Target, nucleoside-diphosphate kinase: MKEQTVVLVKPDGVRRGIIGEIMARFERVGLKLVAAKLIWVDKTQVGKHYPDKKDYLTSVGKKTLENYQKYGLDANENLGTNDPYKIGKMVRMWNMEFLSSGPVMALLLEGPEAVQIVRKIIGHTFPSEALPGTIRGDLSLDSAYLSNSQKRTTLNLVHASGNKEEALFEKKLWFKRSEIYSY

Starting design, a 93-residue minibinder: GLEALINIVEAYVKRFAATDDEAERQAILEEFLKQPMIKGLRKIFVDDLEPEVLFDFLQRVAKVEDPADRRQEVKEFFKLFEDDEAFQEFVNQ

Structure prediction before any mutation:
């Protein structure tokens, strides 16, 4: 059974010059690279990548509020609202602005349980909480505390598909059939 | 073509929504995979339309309570394939 997943090395990872290091970590465990391209996308494509459905945005906003409480920060003072949906929309806009701010290295990786294995290799969403040995834990210092206090997206180097349906959606979004190889 | 495909998928979403039992959902999935239009589509998109992907999709859409919203979710799923010549050829005959 060949499972496929999408990884994006985001503009922070590309600017740092660590695309090769990141790719090597996936190949080291036996994942097969079946598509790759360096691309600078416009806001139309990044808008498709980040869901704008109310339930999703509200859940993002609730997590952001939890981080504010955890760090003793006032969301209403910093963001101008305590509404989880409005906060989720702000976070989505930050993510879209960031992902379109420079080139992205898009990868399609293949292997048994690739979605789960890739997410294990990249580590926790927040680098400060990512274990040593993971991409984010080894290569970034950023945190939810720092990014929220600075009103920006967390600089966490990579995106990976969250589940198999997401992986299908992102595969079709980022790659044409002619760019994907079977070997 | 496409309208018939959407109608088939909606019928199976409704069956998923009618049960919380995983074993029943797996049996419903097995019937779904045997539907001629689904078999045909899977032959074209073998790496994309795996049983686990289709199970997760049916399960996700089944959580949507409004039938009109369910239909829209099904339409959005197949929009992933709308620019593929093989898909268009398949749904149009």

The site centers on a target helix carrying Lys164, Glu165, Leu168, Phe169, Lys171 and Lys172, with Arg177 and Lys53 nearby, so it is a small hydrophobic patch bordered by mostly positive charge. The binder approaches it with helices 4 and 5 and their adjoining loops. The structures here are all models, so read every effect on binding as a computed prediction rather than a measurement.

Trial 1 is Asp48Phe/Phe57Ser, and for this variant the predicted affinity declines sharply from that of the starting design. The binder's loop residue Asp48 normally lies against target Leu168 and forms salt bridges with Lys171 and Lys172, while its Phe57, in helix 4, rests on target Glu165. The variant cannot be placed reliably, so there are no new contacts to inspect. A phenyl ring cannot pair with lysines and serine offers little packing surface, so either mutation could contribute.

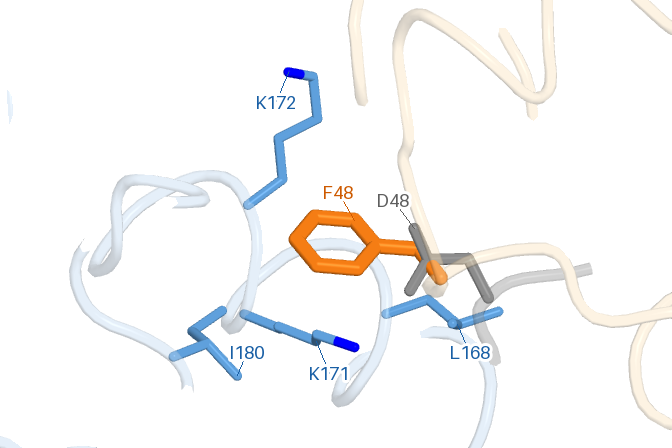
Asp48Phe near target Leu168, Lys171 and Lys172, with the old side chain in gray, the new one in orange and target residues in blue. Each close-up shows one of several predicted models, with close polar atoms joined by dashes; the discussion ignores those that don't recur across predictions.

Trial 2, Glu76Lys/Phe81His/Asp84Glu, gives a large predicted loss of affinity. In the starting design, Glu76 of helix 5 pairs with target Lys53, Phe81 leans on Lys172, and Asp84 in the following loop pairs with Arg177. No dependable bound arrangement emerges for the variant. Reversing a charge next to Lys53 and making the ring at 81 smaller and more polar are both plausible costs, whereas position 84 at least stays acidic.

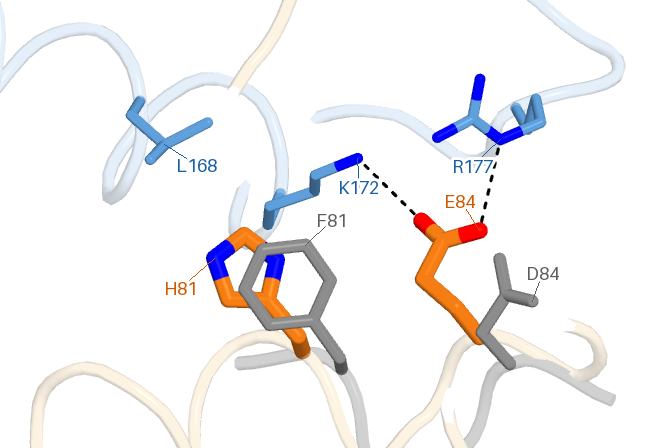
Phe81His and Asp84Glu beside target Leu168, Lys172 and Arg177.

Trial 3 is Leu49Lys/Asp84Gln. Put simply, it is expected to make the binder stick far less tightly. The binder's loop residue Leu49 only grazes target Leu168, but Asp84 supplies a salt bridge to Arg177 that neutral glutamine cannot. The variant's position on the target is uncertain. My reading is that adding a positive charge while removing a negative one suits this basic surface poorly.

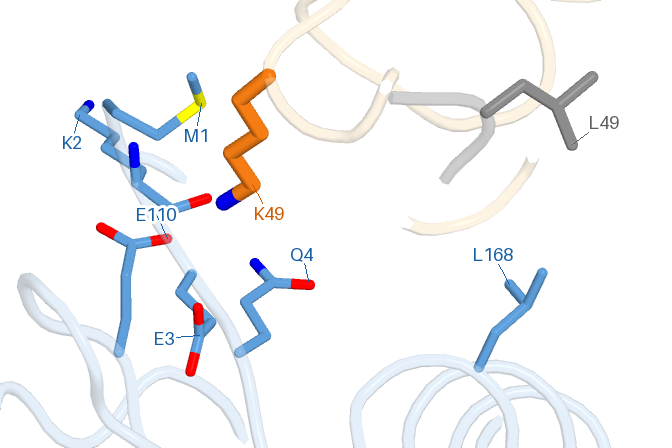
Leu49Lys overlaid on the earlier design's pose, near target Lys2, Glu3, Gln4 and Leu168.

In trial 4, with Arg60Lys/Glu76Arg, the computed affinity falls steeply. Arg60, in binder helix 4, pairs with target Glu165 despite sitting close to the like-charged Lys53, which in turn pairs with the binder's Glu76. The model settles on no convincing complex for the variant. Lysine keeps the charge at 60 but has less reach, and arginine at 76 would put another positive group by Lys53. Both could matter, and the starting design remains the running best.

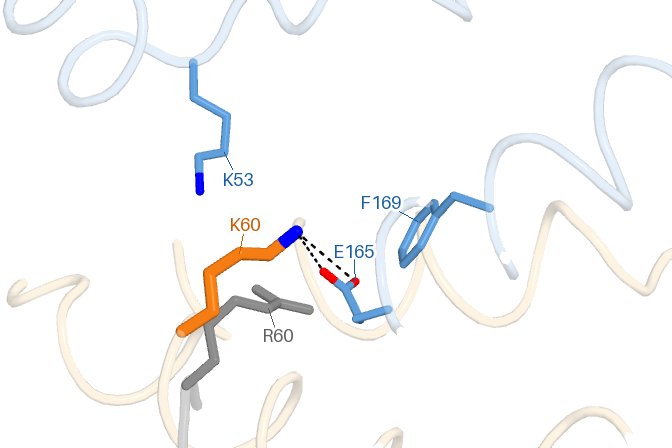
Arg60Lys among target Lys53, Glu165 and Phe169.

Trial 5, Val64Leu/Asp84Glu, yields a predicted affinity gain and becomes the running best. Binder position 64, in a loop, makes no lasting contact as either residue. Where Asp84 paired only with target Arg177, Glu84 forms salt bridges with both Lys172 and Arg177 and lies against the arginine. Elsewhere, the binder's Asp48 picks up Arg177 and Val53 settles against Lys164, while Glu76 loses its bridge to Lys53.

The extra methylene of glutamate plausibly helps it span the basic side chains, though Leu64 may contribute indirectly. Since Asp84Glu also appears in trial 2, the loss there more likely comes from its companions.

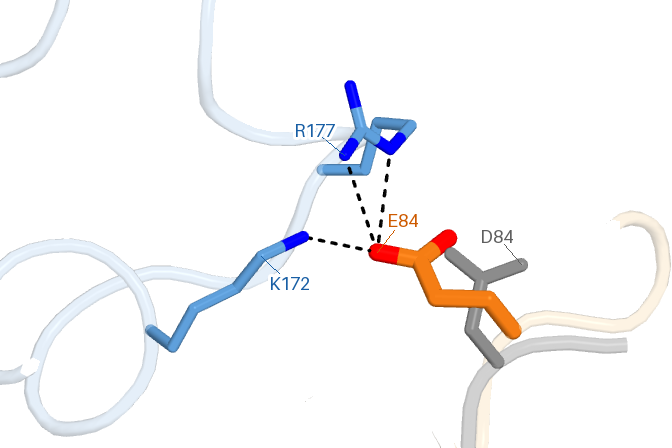
Asp84Glu with target Lys172 and Arg177.

Trial 6 is Asp47Pro/Val53Ile/Phe57Tyr, and it is predicted to make the binder hold less tightly than the running best. In the binder's loop, Asp47 only brushes target Gln4 and Lys171, and proline sits more firmly on Gln4. In helix 4, Val53 touches both Lys164 and Leu168, but isoleucine keeps only Lys164, and Tyr57 has a much lighter contact with Glu165 than phenylalanine does. The binder's Arg60 gains packing on Glu165, while Phe45 and Asp48 lose their hold on Arg177. The larger side chains may seat helix 4 less well, or the proline may reshape the loop.

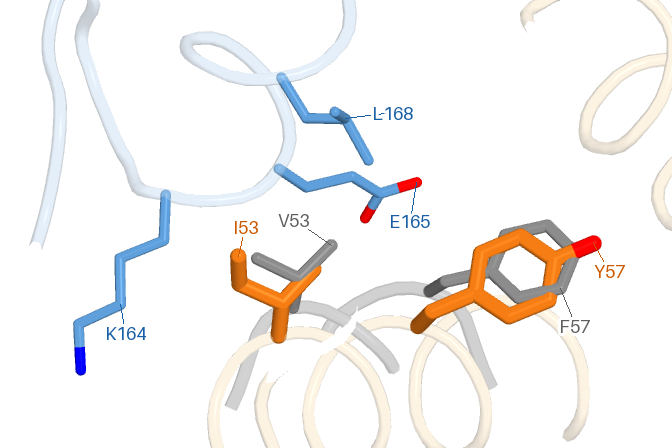
Val53Ile and Phe57Tyr facing target Lys164, Glu165 and Leu168.

For trial 7, Phe81Met/Glu84Lys, the modeled affinity drops a long way. In the running best, Phe81 covers target Leu168 and Lys172, and Glu84 pairs with Lys172 and Arg177. The variant has no trustworthy docked structure. Lysine at 84 would face positive charges that previously attracted glutamate, and flexible methionine may replace a flat ring poorly.

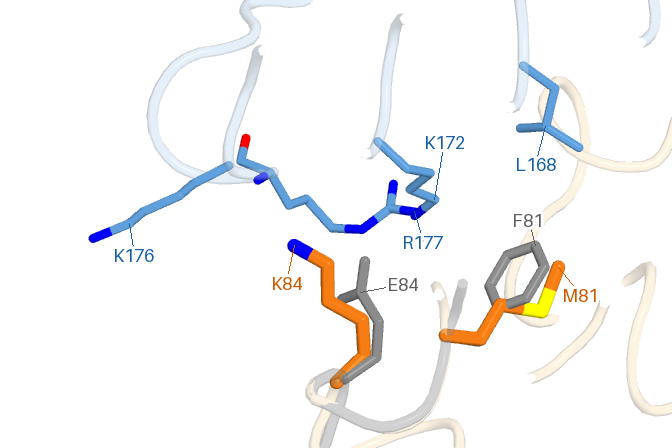
Glu84Lys and Phe81Met overlaid on the earlier design's pose, with target Leu168, Lys172, Lys176 and Arg177.

Trial 8, Leu49Met/Glu84Arg, brings a large loss in predicted affinity. The binder's Leu49 is at the fringe of the interface, just reaching target Leu168, and methionine keeps it hydrophobic. Arginine at 84, however, replaces the acidic partner of Lys172 and Arg177 with a like charge. That makes it the likelier cause, although the variant's placement is too uncertain to check.

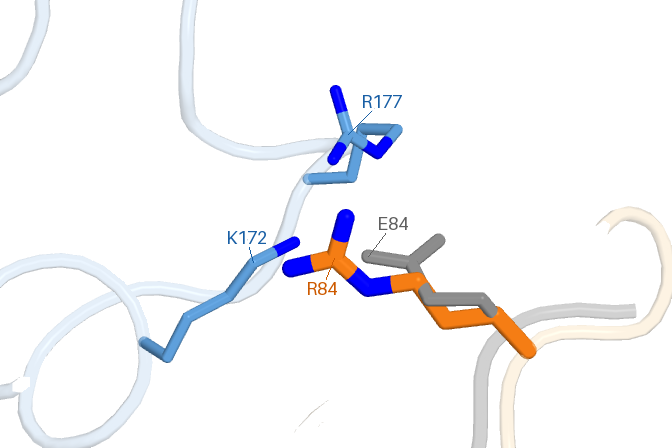
Glu84Arg overlaid on the earlier design's pose, beside target Lys172 and Arg177.

Trial 9 is Glu50Asp/Asp56Gln. In short, the binder is expected to stick more tightly, and this becomes the running best. Glu50, in the loop before helix 4, hardly reaches target Lys2, whereas Asp50 rests against Met1 and forms a salt bridge with Lys164. In helix 4, Asp56 only skims Lys164 and Glu165, whereas Gln56 lies along Asn163 and Lys164 and hydrogen bonds to the backbone of Lys164 and Glu165. The binder's Phe45 loses its packing against Arg177.

Glutamine is long enough to reach the backbone at the start of the target helix, and it removes a negative charge near Glu165. Both mutations make new contacts, so I cannot assign the gain to either alone.

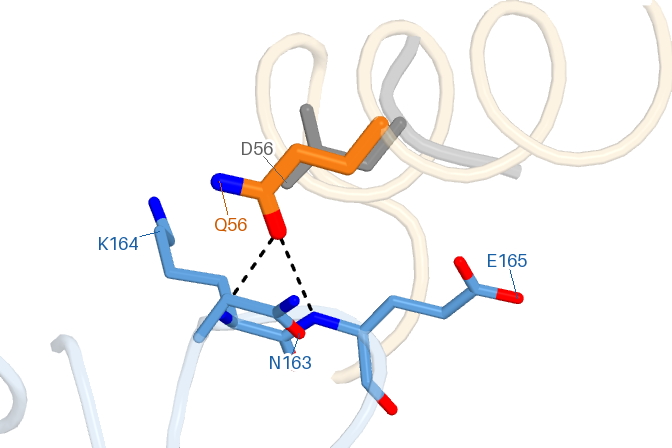
Asp56Gln next to target Asn163, Lys164 and Glu165.

With Phe45Ile/Phe57Tyr in trial 10, the predicted affinity declines substantially. The direct contacts hardly change: the binder's loop position 45 still only grazes target Arg177, and Tyr57 rests on Glu165 as phenylalanine does. However, Asp48 loses its salt bridge to Lys172, and Gln56 no longer lies against Asn163 and Lys164. This suggests a shift in how the binder sits. Tyr57 also features in the loss in trial 6, but neither trial isolates it.

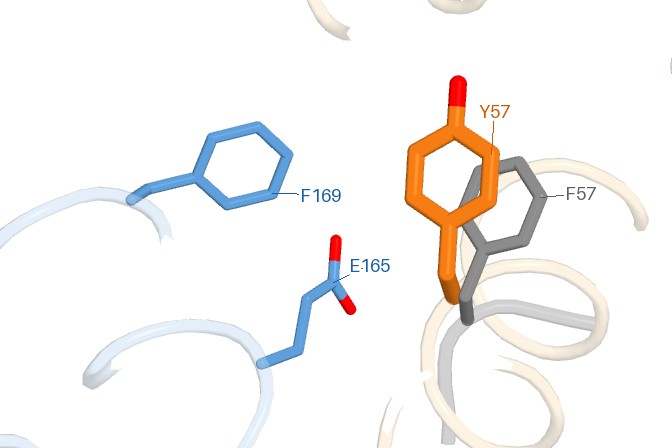
Phe57Tyr near target Glu165 and Phe169.

Trial 11, Phe57Leu/Glu84Lys, results in a heavy predicted loss. Leu57 preserves the contact with target Glu165, and the binder's Leu64 gains one with Asp55. Lys84, though, gives up the salt bridges to Lys172 and Arg177 and retains just a glancing touch on Lys172. Along with trials 3, 7 and 8, this supports the inference that position 84 needs a negative charge.

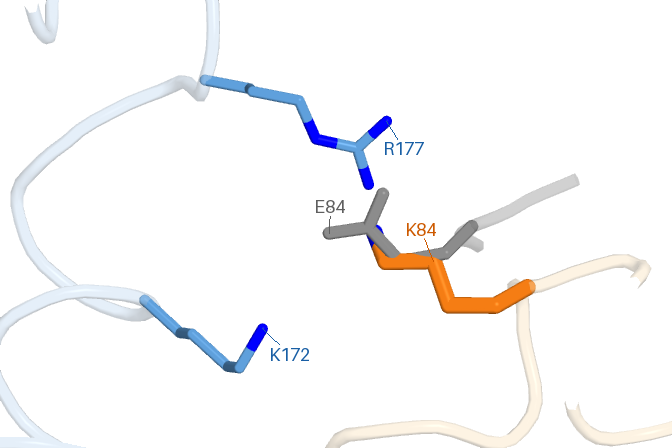
Glu84Lys alongside target Lys172 and Arg177.

Trial 12 is Gln56Val/Phe57Asn, which is modeled to leave the binder gripping much more weakly. Valine cannot make the side-chain hydrogen bonds that Gln56 offers to the backbone of target Lys164 and Glu165, and asparagine replaces the ring against Glu165 with a small polar group. Neither residue favors a helix, so helix 4 itself may suffer. No reliable complex is available to separate these possibilities.

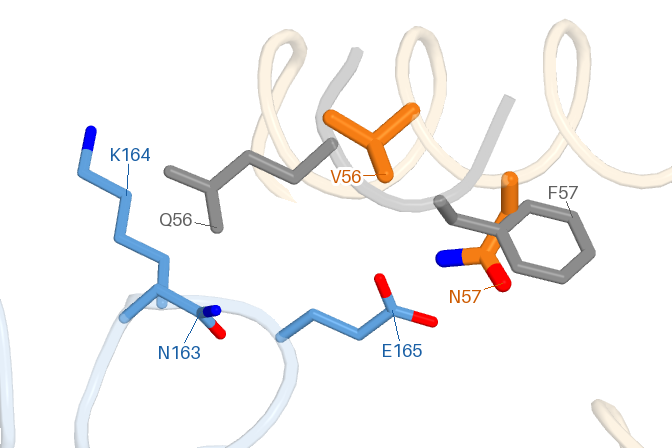
Gln56Val and Phe57Asn by target Asn163, Lys164 and Glu165.

For the Pro51Ala/Phe77Tyr variant in trial 13, the computed affinity declines greatly. Position 51, in binder helix 4, makes no persistent target contact either way. In helix 5, Phe77 sits on target Leu168, but tyrosine contacts Glu165 instead. The binder's Leu80 also comes off Leu168, and Gln56 loses its packing against Lys164. The added hydroxyl may fit badly in the hydrophobic center, though losing the proline could also alter the start of helix 4.

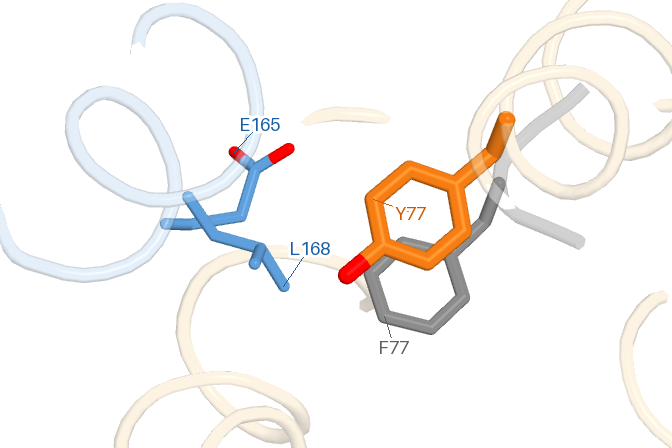
Phe77Tyr with target Glu165 and Leu168.

Trial 14, Val46Pro/Phe57Ala/Glu84Asp, comes out at about parity in predicted affinity, and the running best stays. The binder's loop position 46 scarcely meets target Met1 before or after. Ala57 still touches Glu165 and adds a hydrogen bond to it involving the backbone, while Asp84 keeps the salt bridge to Arg177 but not to Lys172.

Gains and losses could be canceling here. Even so, a large ring at 57 is evidently not essential in this combination, which cautions against blaming earlier losses on its removal alone. The shorter acid at 84 is also tolerated.

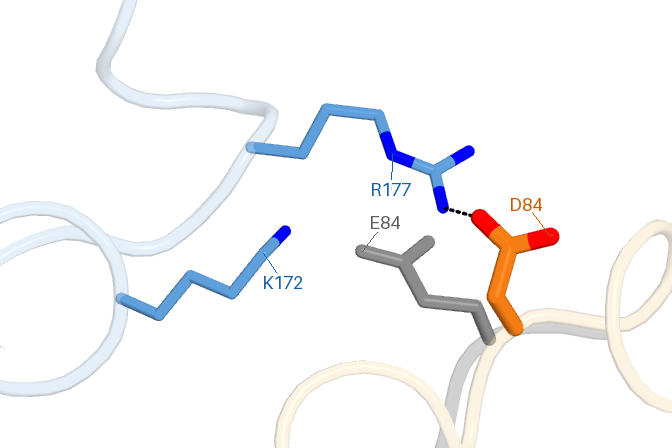
Glu84Asp near target Lys172 and Arg177.

Trial 15 is Lys14Gly/Met37Lys/Leu54Phe. Put simply, it is predicted to make the binder stick more tightly, and it becomes the running best. These positions lie in binder helices 1, 3 and 4, and none keeps up a contact with the target before or after. Elsewhere, Phe81 gains packing against target Leu168, and Glu52 loses both an unfavorable approach to Glu3 and a salt bridge with Lys164. A small adjustment of the fold is possible, but the contacts do not really explain the gain.

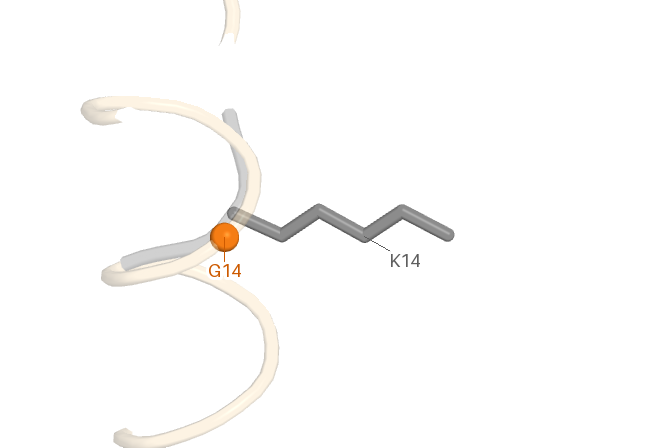
Lys14Gly, with no target residue close enough to be drawn.

In trial 16, with Phe57Asp/Glu73His/Phe77Lys, the expected affinity declines severely. The running best has Phe57 against target Glu165, Glu73 of helix 5 paired with Lys53, and Phe77 on Leu168. The variant finds no well-defined position on the target. Each mutation looks chemically unfavorable: an acid beside Glu165, a lost negative partner for Lys53, and a charge on the hydrophobic patch.

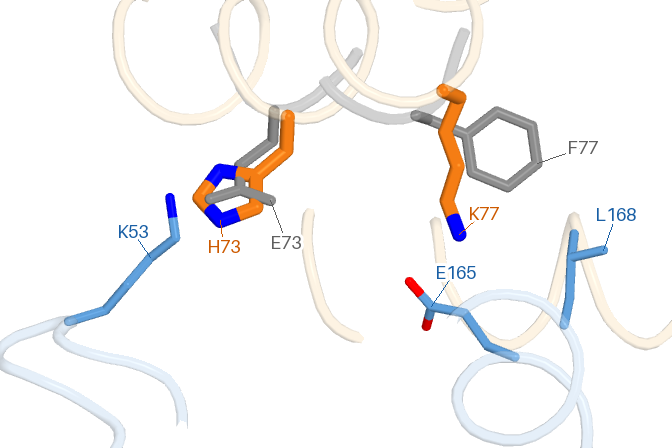
Phe77Lys and Glu73His overlaid on the earlier design's pose, with target Lys53, Glu165 and Leu168.

The best design overall is the one from trial 15, carrying Lys14Gly/Met37Lys/Glu50Asp/Leu54Phe/Asp56Gln/Val64Leu/Asp84Glu. It is predicted to bind far better than the starting design, and its modeled interface is a confident one.

Final design: GLEALINIVEAYVGRFAATDDEAERQAILEEFLKQPKIKGLRKIFVDDLDPEVFFQFLQRVAKLEDPADRRQEVKEFFKLFEDEEAFQEFVNQ

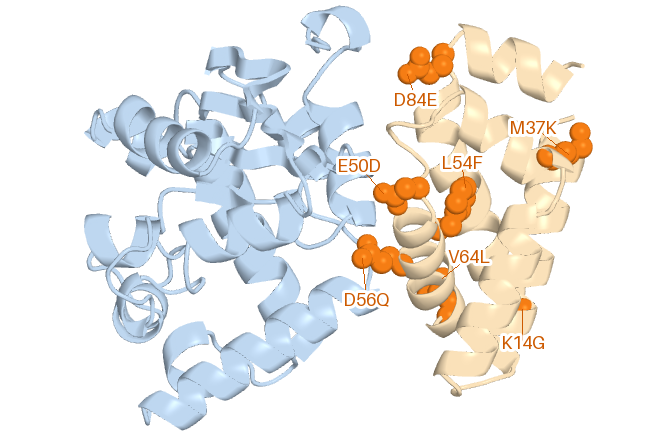
The whole final complex, with the target in pale blue, the binder in pale orange and side chains that differ from the start as orange spheres.

For this target, the predictions favor a hydrophobic center with acids around it. The binder's Phe77, Leu80 and Phe81 cover target Leu168, with Leu80 extending to Phe169. Around them, Asp48 pairs with Lys171, Lys172 and Arg177, Glu84 with Lys172 and Arg177, Asp50 with Lys164, and both Glu73 and Glu76 with Lys53. The best-supported preference is for an acid at 84, where glutamate reaches more of the basic surface than aspartate.

Near target Glu165, the favored chemistry changes: binder Arg60 supplies a positive partner, and neutral Gln56 hydrogen bonds to the backbone. Glu52 and Val53 rest against Lys164, and position 57 takes phenylalanine or, in one combination, alanine. The predictions argue against positive residues at 76 or 84, removing the acid at 48, and polar or hydroxyl-bearing replacements at 57, 77 or 81. Every trial changes several residues together, so these preferences are inferences from recurring patterns and modeled contacts.